The target is a bacterial glycine cleavage system H protein: MNKLNFPPDLLYHPEHLWVRRLEDGLALIGVSDFAQDQLGKVVYIDLPQPDDAVEAGREMGAIESAKSVSDLIAPLSGVVVEVNAALDQDPSPLNADPYGQGWIAKIRPSQPEELDALLPVHEYLRRIQ

The starting design is this minibinder: SKEEEIEILEELAEKLRKLIKYLQERLKGMPIDSEEYAELKEIIKEIKKIRRAVARAYVELAQ

The two are predicted to dock like this:
Amino acid sequence: MNKLNFPPDLLYHPEHLWVRRLEDGLALIGVSDFAQDQLGKVVYIDLPQPDDAVEAGREMGAIESAKSVSDLIAPLSGVVVEVNAALDQDPSPLNADPYGQGWIAKIRPSQPEELDALLPVHEYLRRIQ
Amino acid sequence: SKEEEIEILEELAEKLRKLIKYLQERLKGMPIDSEEYAELKEIIKEIKKIRRAVARAYVELAQ
């Protein structure tokens, strides 16, 4: 079995997204290593667009693999300021480097207190056992 | 046949993907505060919902 990686400096959402706080107050998001492993090989990502308003707990896009079509659930409310457009051409970084080149979107949080409800790594790991 | 259904659904999903990309490019040329921009964004959202449903259907059939 391949071992999954979960950087301890990230926040996690129960819907299997990670969130990294950026210095400018933005939040970078992507899917966890658990999520990419469960999805299998991703063939298409329905990315959000810049200026999209997103709401915590609601879909903001979708991820498609040969096995499934999964909703991409927003981990925070806010406005999308940037997306990883490289994933339109080649979604493979989502599987190969989910915490790096597989990032999905940058969100400007509209409800910063929502960050307090996200999970530290040890709580996320308990949930996915 | 099941194979024909899968091929039809895959082709439809691909055509919808291309339509979404075309409409997203049109959005880039519109004033972000215009009624036309807001209307087109809503149309794109609805087309995306349809495309997801089509994709789910052929993934389920292919299993």

Every structure and binding effect below is a computer prediction, not a measurement.

Does R17→H tend to improve or spoil binding? In the starting design, R17 on the binder's first helix rests against the target's Y44. The edit is predicted to improve it. Histidine keeps that contact and adds a hydrogen bond to Y44, so a compact polar ring seems to suit the tyrosine. Elsewhere, binder R52 gains a salt bridge to target E59. This variant becomes the template, the best design so far, on which further edits are made.

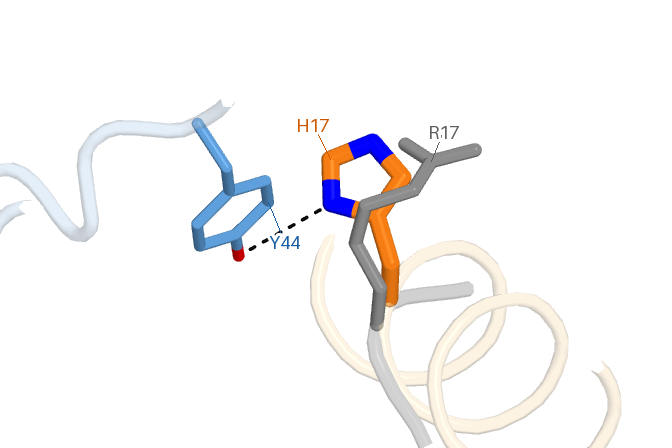
R17→H beside target Y44, with the old side chain in gray, the new one in orange and target residues in blue. The close-ups each come from a single predicted structure, whose polar contacts are dashed; a bond that most other predictions lack is treated as absent in the text.

What does K41→R do to affinity? K41, on the binder's second helix, hydrogen bonds to the backbone of target P50 and forms a salt bridge with D52. Predicted affinity rises. Arginine keeps both links and also lies against target D51, probably because its broad, flat tip covers more of this acidic stretch. R41 joins the template.

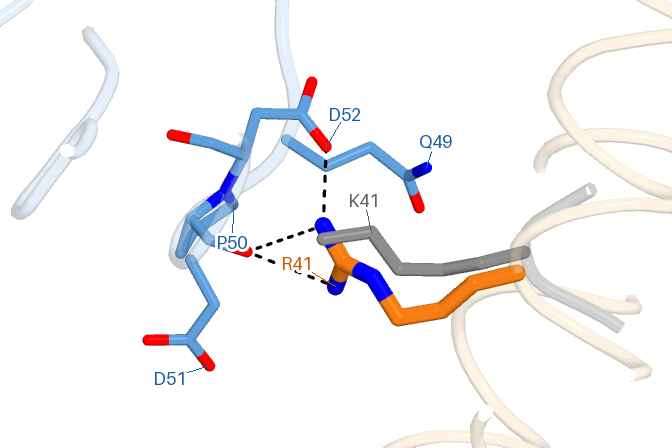
K41→R with target Q49, P50, D51 and D52.

Is the L27→R variant an improvement over the template? L27, on the first helix, only grazes target Q49. No, it is predicted to be a large step backward. The new arginine just brushes the target's Q49, P50 and D52, while binder R41 loses its hold on P50, D51 and D52. Two arginines may be competing for one patch.

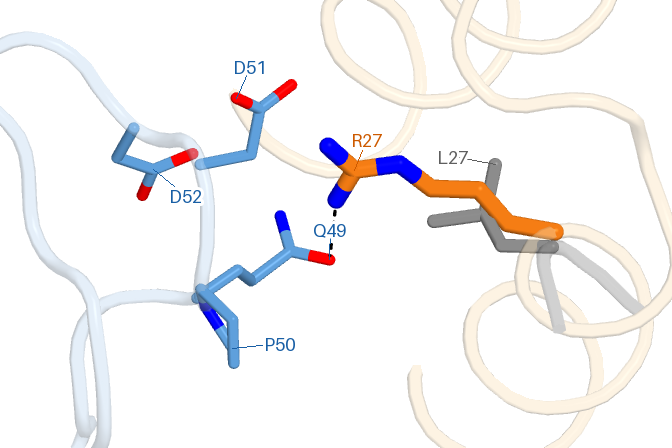
L27→R with target Q49, P50, D51 and D52.

What happens if we go with K21→S + R52→K? On the first helix, K21 forms a salt bridge with target D88. On the second, R52 bridges to target D46 and E59 and touches A62. Modelled binding gets much weaker. Serine offers D88 only a hydrogen bond, and the lysine trades D46 for D71. The binder's H17 and Q24 also lose their hydrogen bonds to target Y44 and Q49. Either edit could be responsible.

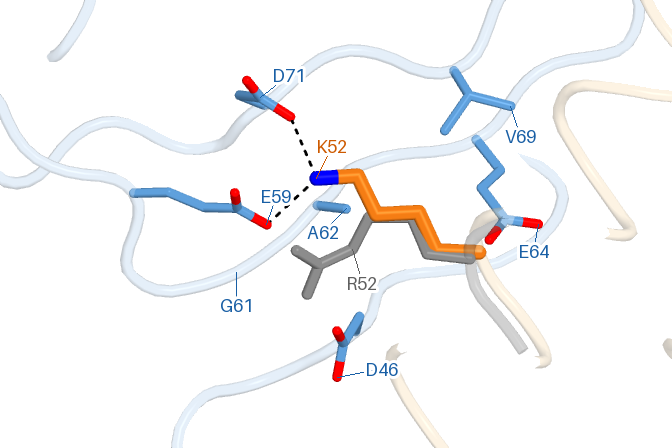
R52→K with target residues including D46, E59, A62 and D71.

Does I32→K + Q63→N improve or worsen binding? I32, in the loop between the binder's helices, has no lasting contact with the template's target site, and Q63, at the chain's end, skims target A66 and K67. The pair is predicted to improve it. K32 forms a salt bridge with target D51, and N63 hydrogen bonds to the backbone of A66, although binder Y37 lets go of D51. Either new link could explain the gain, and both edits are carried forward.

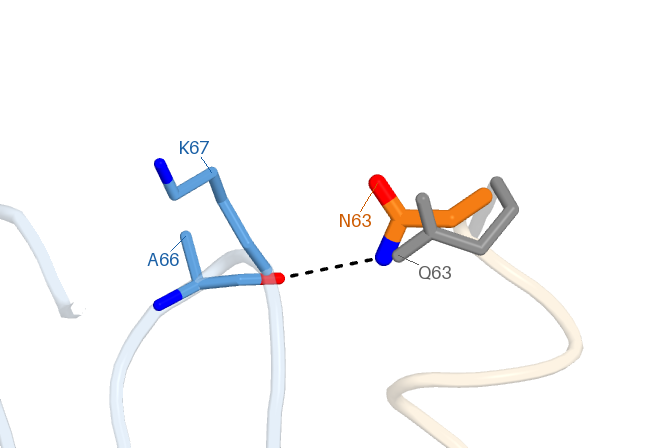
Q63→N with target A66 and K67.

Does Q24→K tend to help or hurt? Q24, on the binder's first helix, hydrogen bonds to target Q49. In the prediction it hurts badly. The lysine gives up that bond and hardly reaches target D88, while binder K21 loses its salt bridge there. A second positive charge one turn from K21 may unsettle that pairing.

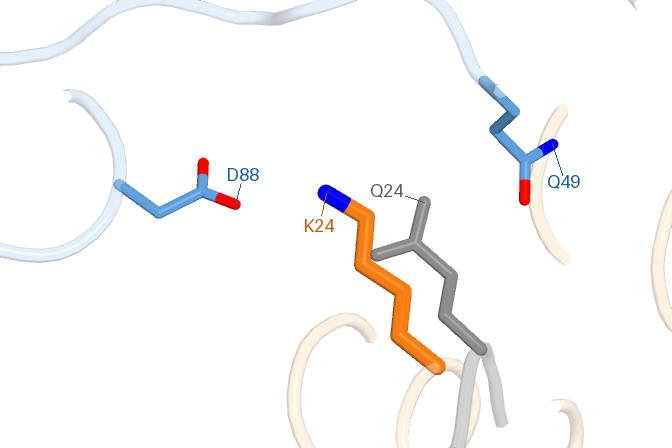
Q24→K with target Q49 and D88.

What does K21→L do to affinity? Binder K21 both leans on target D88 and pairs with its charge. The edit lowers predicted affinity. Leucine still touches D88 but cannot form a salt bridge, and binder Q24 loses its hydrogen bond to target Q49. The charge at position 21 appears to matter beyond simple contact.

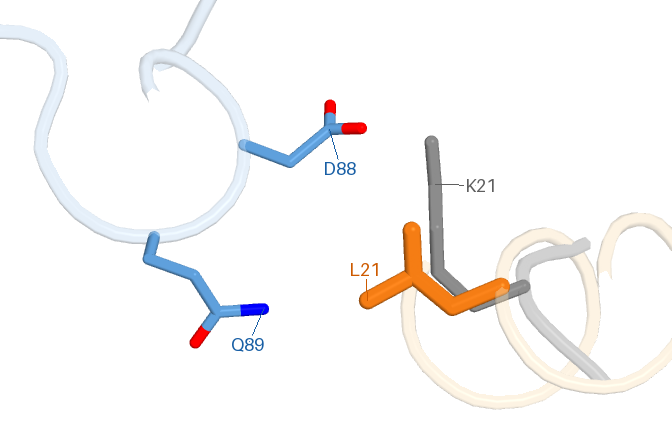
K21→L with target D88 and Q89.

Is L27→R an improvement now that the template carries K32 and N63? Binder L27 still sits at the fringe of target Q49. No, the model makes it a step backward. Here R27 forms a hydrogen bond to Q49, but binder R41 again loses its links to target P50, D51 and D52, which looks like a poor exchange.

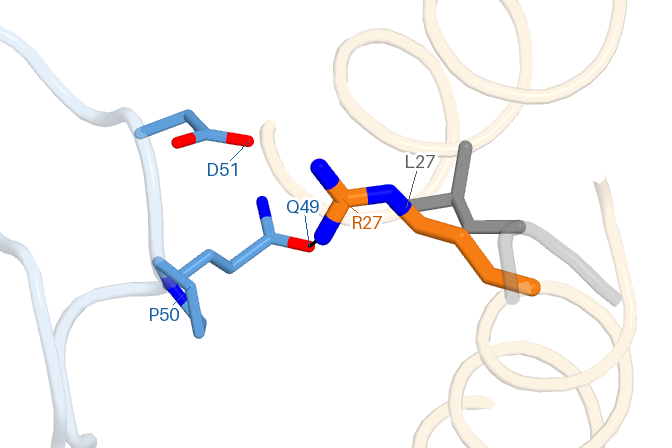
L27→R with target Q49, P50 and D51.

What happens with R56→I? On the binder's second helix, R56 lies against target V69 and forms a salt bridge with D71. Predicted binding is roughly unchanged. Isoleucine keeps the V69 contact, and binder R52 takes over the bridge to D71 while giving up the one to D46. That shift may cushion the lost charge. The template keeps R56.

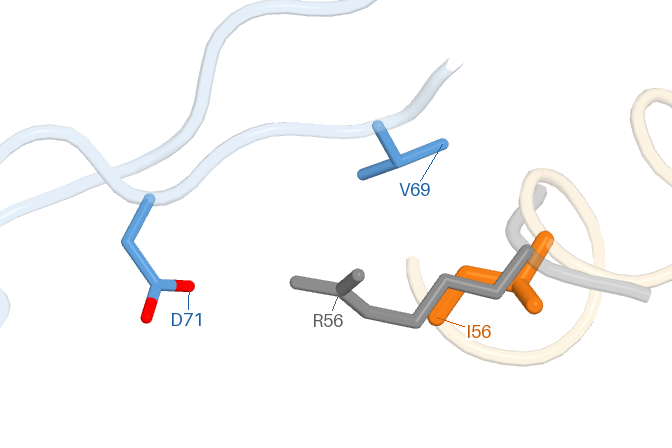
R56→I with target V69 and D71.

Does Q24→K + E25→K improve or worsen binding? Binder Q24 holds target Q49 by a hydrogen bond, while its neighbour E25 makes no regular contact. Computed binding worsens sharply. K24 only skims target L47 and Q49, K25 stays clear of the target, and the bridge from binder K21 to target D88 breaks again. Q24→K alone did similar damage, so it is the likely cause.

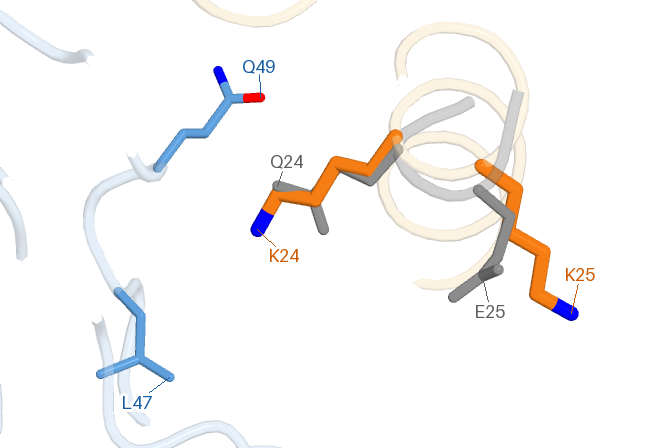
Q24→K + E25→K with target L47 and Q49.

Does L27→R + G29→S tend to improve or spoil binding? Near the end of the binder's first helix, L27 grazes target Q49 and G29 is not engaged. The pair is expected to spoil it. R27 hydrogen bonds to Q49, but binder Q24 loses its own bond to that residue, and R41 loses its bond to the target's P50 backbone. S29 finds no partner. The result resembles L27→R alone.

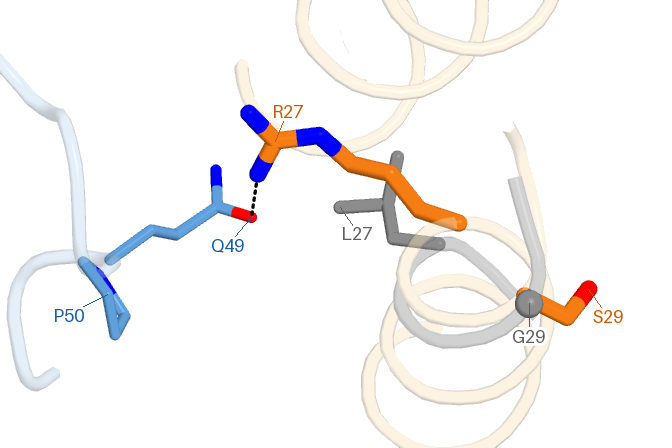
L27→R + G29→S with target Q49 and P50.

What does K32→H + K48→I do to affinity? Binder K32 pairs with target D51. K48, on the second helix, pairs with target D46 and hydrogen bonds to the backbone of L47. Predicted affinity falls. H32 is left in faint contact with D51, and I48 with D46 and Q49. Both edits remove a positive charge facing an aspartate, a plausible cause, though their shares can't be separated.

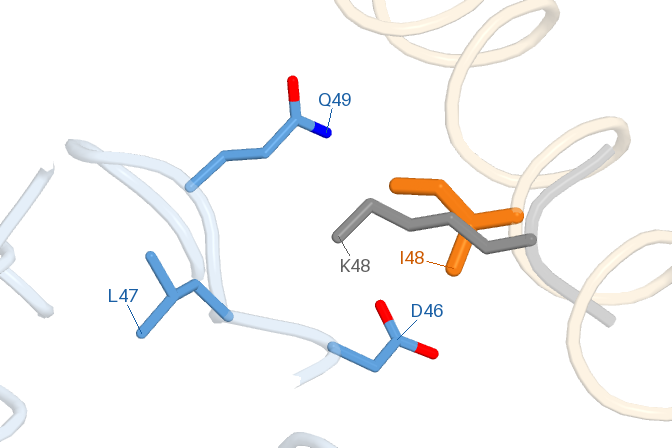
K48→I with target D46, L47 and Q49.

Is the K32→E variant better than the template? The lysine in the binder's loop forms a salt bridge with target D51. No, it is a predicted step backward. Glutamate puts a negative charge next to D51, probably turning attraction into repulsion. Binder Q24 also loses its bond to target Q49, and a new bridge from binder K45 to target D52 is evidently not enough to compensate.

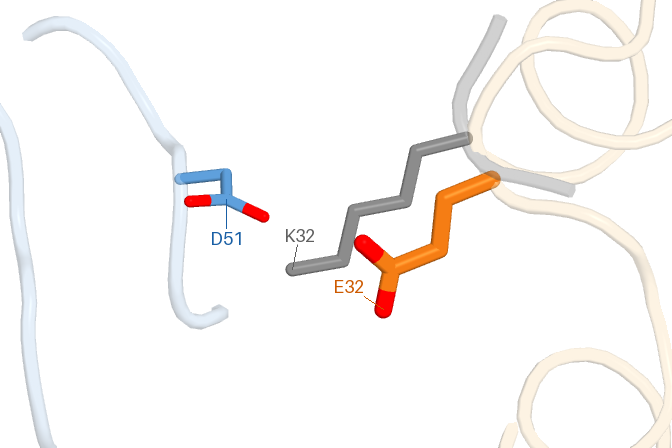
K32→E with target D51.

What happens if we go with R41→N? Binder R41 engages the target's P50 backbone, D51 and D52. Binding gets far weaker in the model. Asparagine retains only a glancing contact with D52. Short and neutral, it seems to lack the reach and charge that both lysine and arginine bring here.

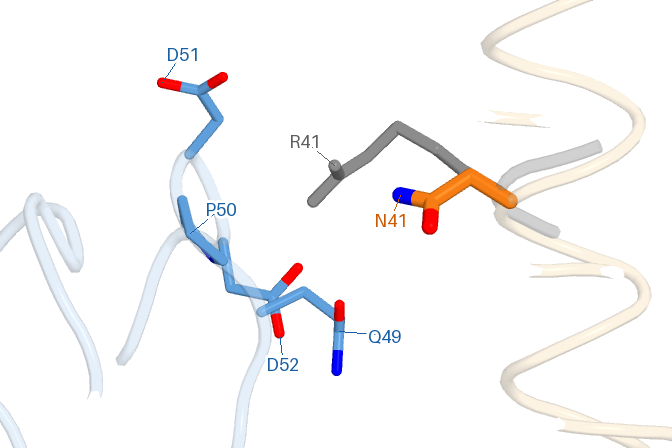
R41→N with target Q49, P50, D51 and D52.

Does E10→Q improve or worsen binding? E10, early in the binder's first helix, has no consistent contact with the target. The edit is predicted to improve it. Glutamine makes none either, so the contacts don't explain the gain. Shedding a negative charge might help against an acidic target, but that is a guess. Q10 enters the template.

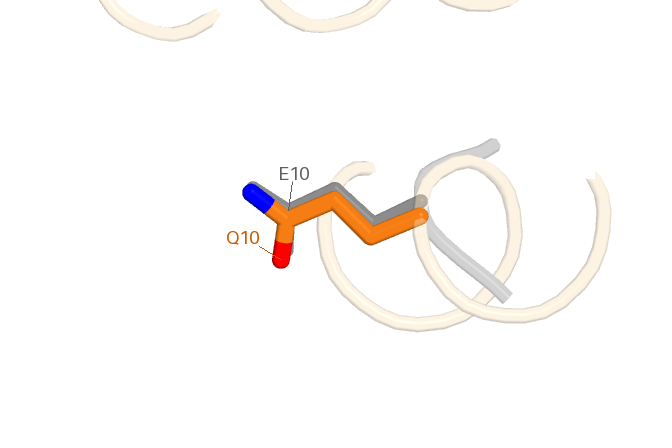
E10→Q, with no target residue close enough to be drawn.

On this updated template, does Q24→K tend to help or hurt? Binder Q24 hydrogen bonds to target Q49 and also rests against it. Predicted binding suffers heavily. This time K24 forms a salt bridge with target D88, but binder K21 loses its own. The lysine apparently swaps one bridge for another while abandoning Q49.

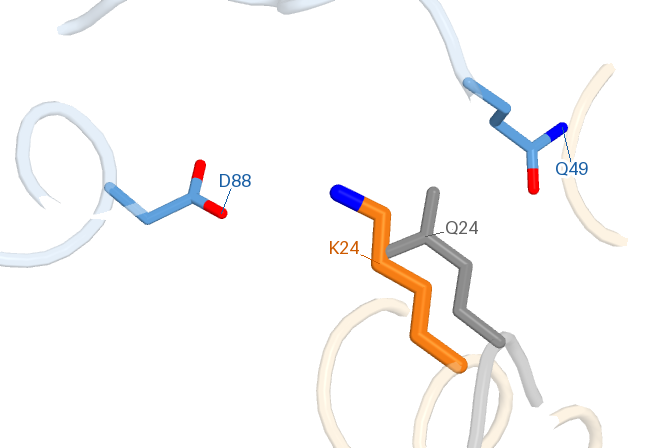
Q24→K with target Q49 and D88.

What does A13→K + L27→R do to affinity? On the binder's first helix, A13 is out of regular contact and L27 just brushes target Q49. Computed affinity drops steeply. K13 finds no partner, R27 only skims target Q49 and D52, and binder R41 comes away from P50 and D51. That echoes the other R27 variants, though K13 may add to the loss.

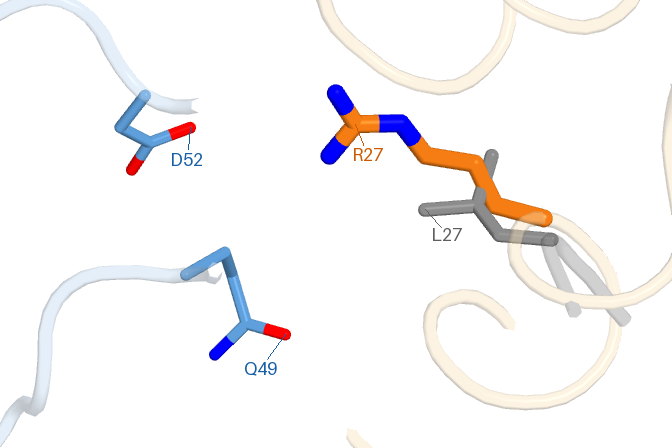
L27→R with target Q49 and D52.

Is K21→L + R52→K an improvement over the template? Binder K21 bridges to target D88, and binder R52 bridges to D46 and E59 while touching A62. No, the prediction is a step backward. L21 touches D88 without the charge pairing, and K52 again trades D46 for D71. Binder H17 loses its hydrogen bond to target Y44 and bonds to the D88 backbone, while Q24 releases Q49. Since K21→L is unfavorable alone, the part played by R52→K stays uncertain.

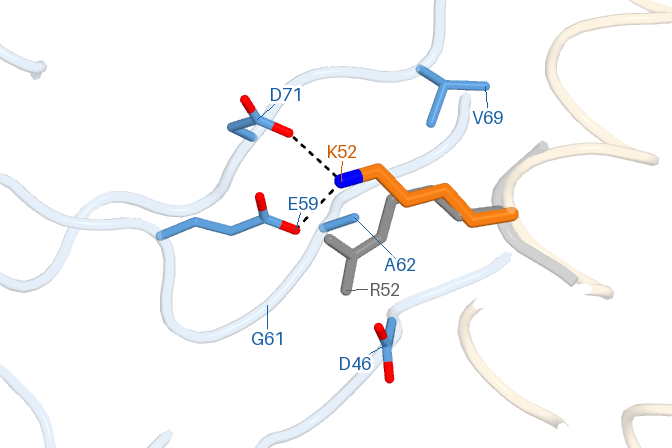
R52→K with target residues including D46, E59, A62 and D71.

What happens with L27→R by itself on the template carrying Q10? Binder L27 remains in marginal contact with target Q49. Modelled binding gets weaker. R27 hydrogen bonds to Q49, binder Q24 loses its grip on that residue, and R41 loses its bond to the target's P50 backbone. That last bond disappears in every R27 variant, suggesting that the extra arginine crowds or repels R41.

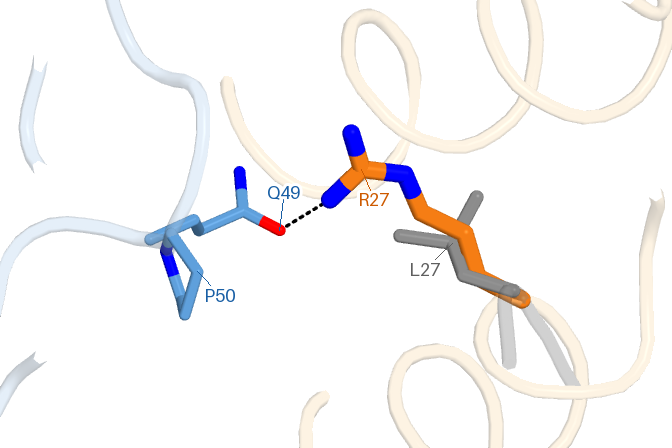
L27→R with target Q49 and P50.

The best design overall carries E10→Q + R17→H + I32→K + K41→R + Q63→N. It is predicted to bind far better than the start, with a confidently modelled interface.

Its sequence is: SKEEEIEILQELAEKLHKLIKYLQERLKGMPKDSEEYAELREIIKEIKKIRRAVARAYVELAN

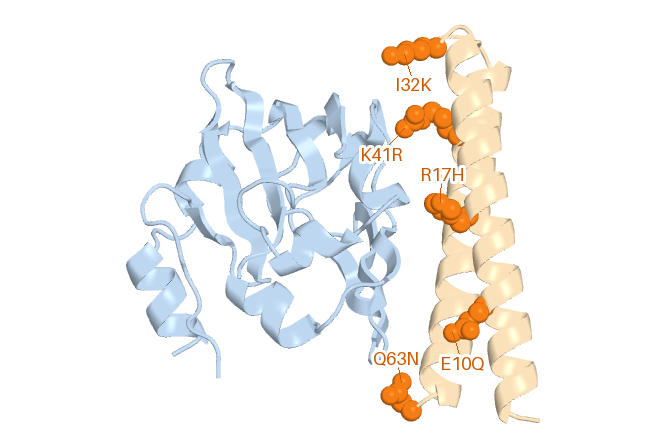
The final complex, with the target in pale blue, the binder in pale orange and side chains that differ from the start as orange spheres.

For this target, the predictions favor long, positive side chains placed opposite its acidic residues. The clearest cases on the binder are arginine at 41, spanning target P50, D51 and D52, lysine at 21 facing D88, and lysine at 32 facing D51. Binder K48 and R52 cover target D46 and E59, though neither was edited alone, and R51 pairs with E64. Position 56 looks more forgiving, with isoleucine doing about as well as arginine beside target V69.

Elsewhere the models favor polar side chains that form hydrogen bonds: histidine at binder position 17 for target Y44, glutamine at 24 for Q49, and possibly asparagine at 63 for the A66 backbone. In the final model, binder Y37 and Y58 also bond to target D51 and E64, and V59 rests against K67 and S68. Away from the interface, glutamine is preferred to glutamate at 10.

The predictions argue against leucine at 21, an acid at 32 and a short, neutral residue at 41. They also warn against adding positive charge indiscriminately: lysine at 24 and arginine at 27 fare worse every time, apparently by disturbing K21 and R41, which already serve the nearby acids.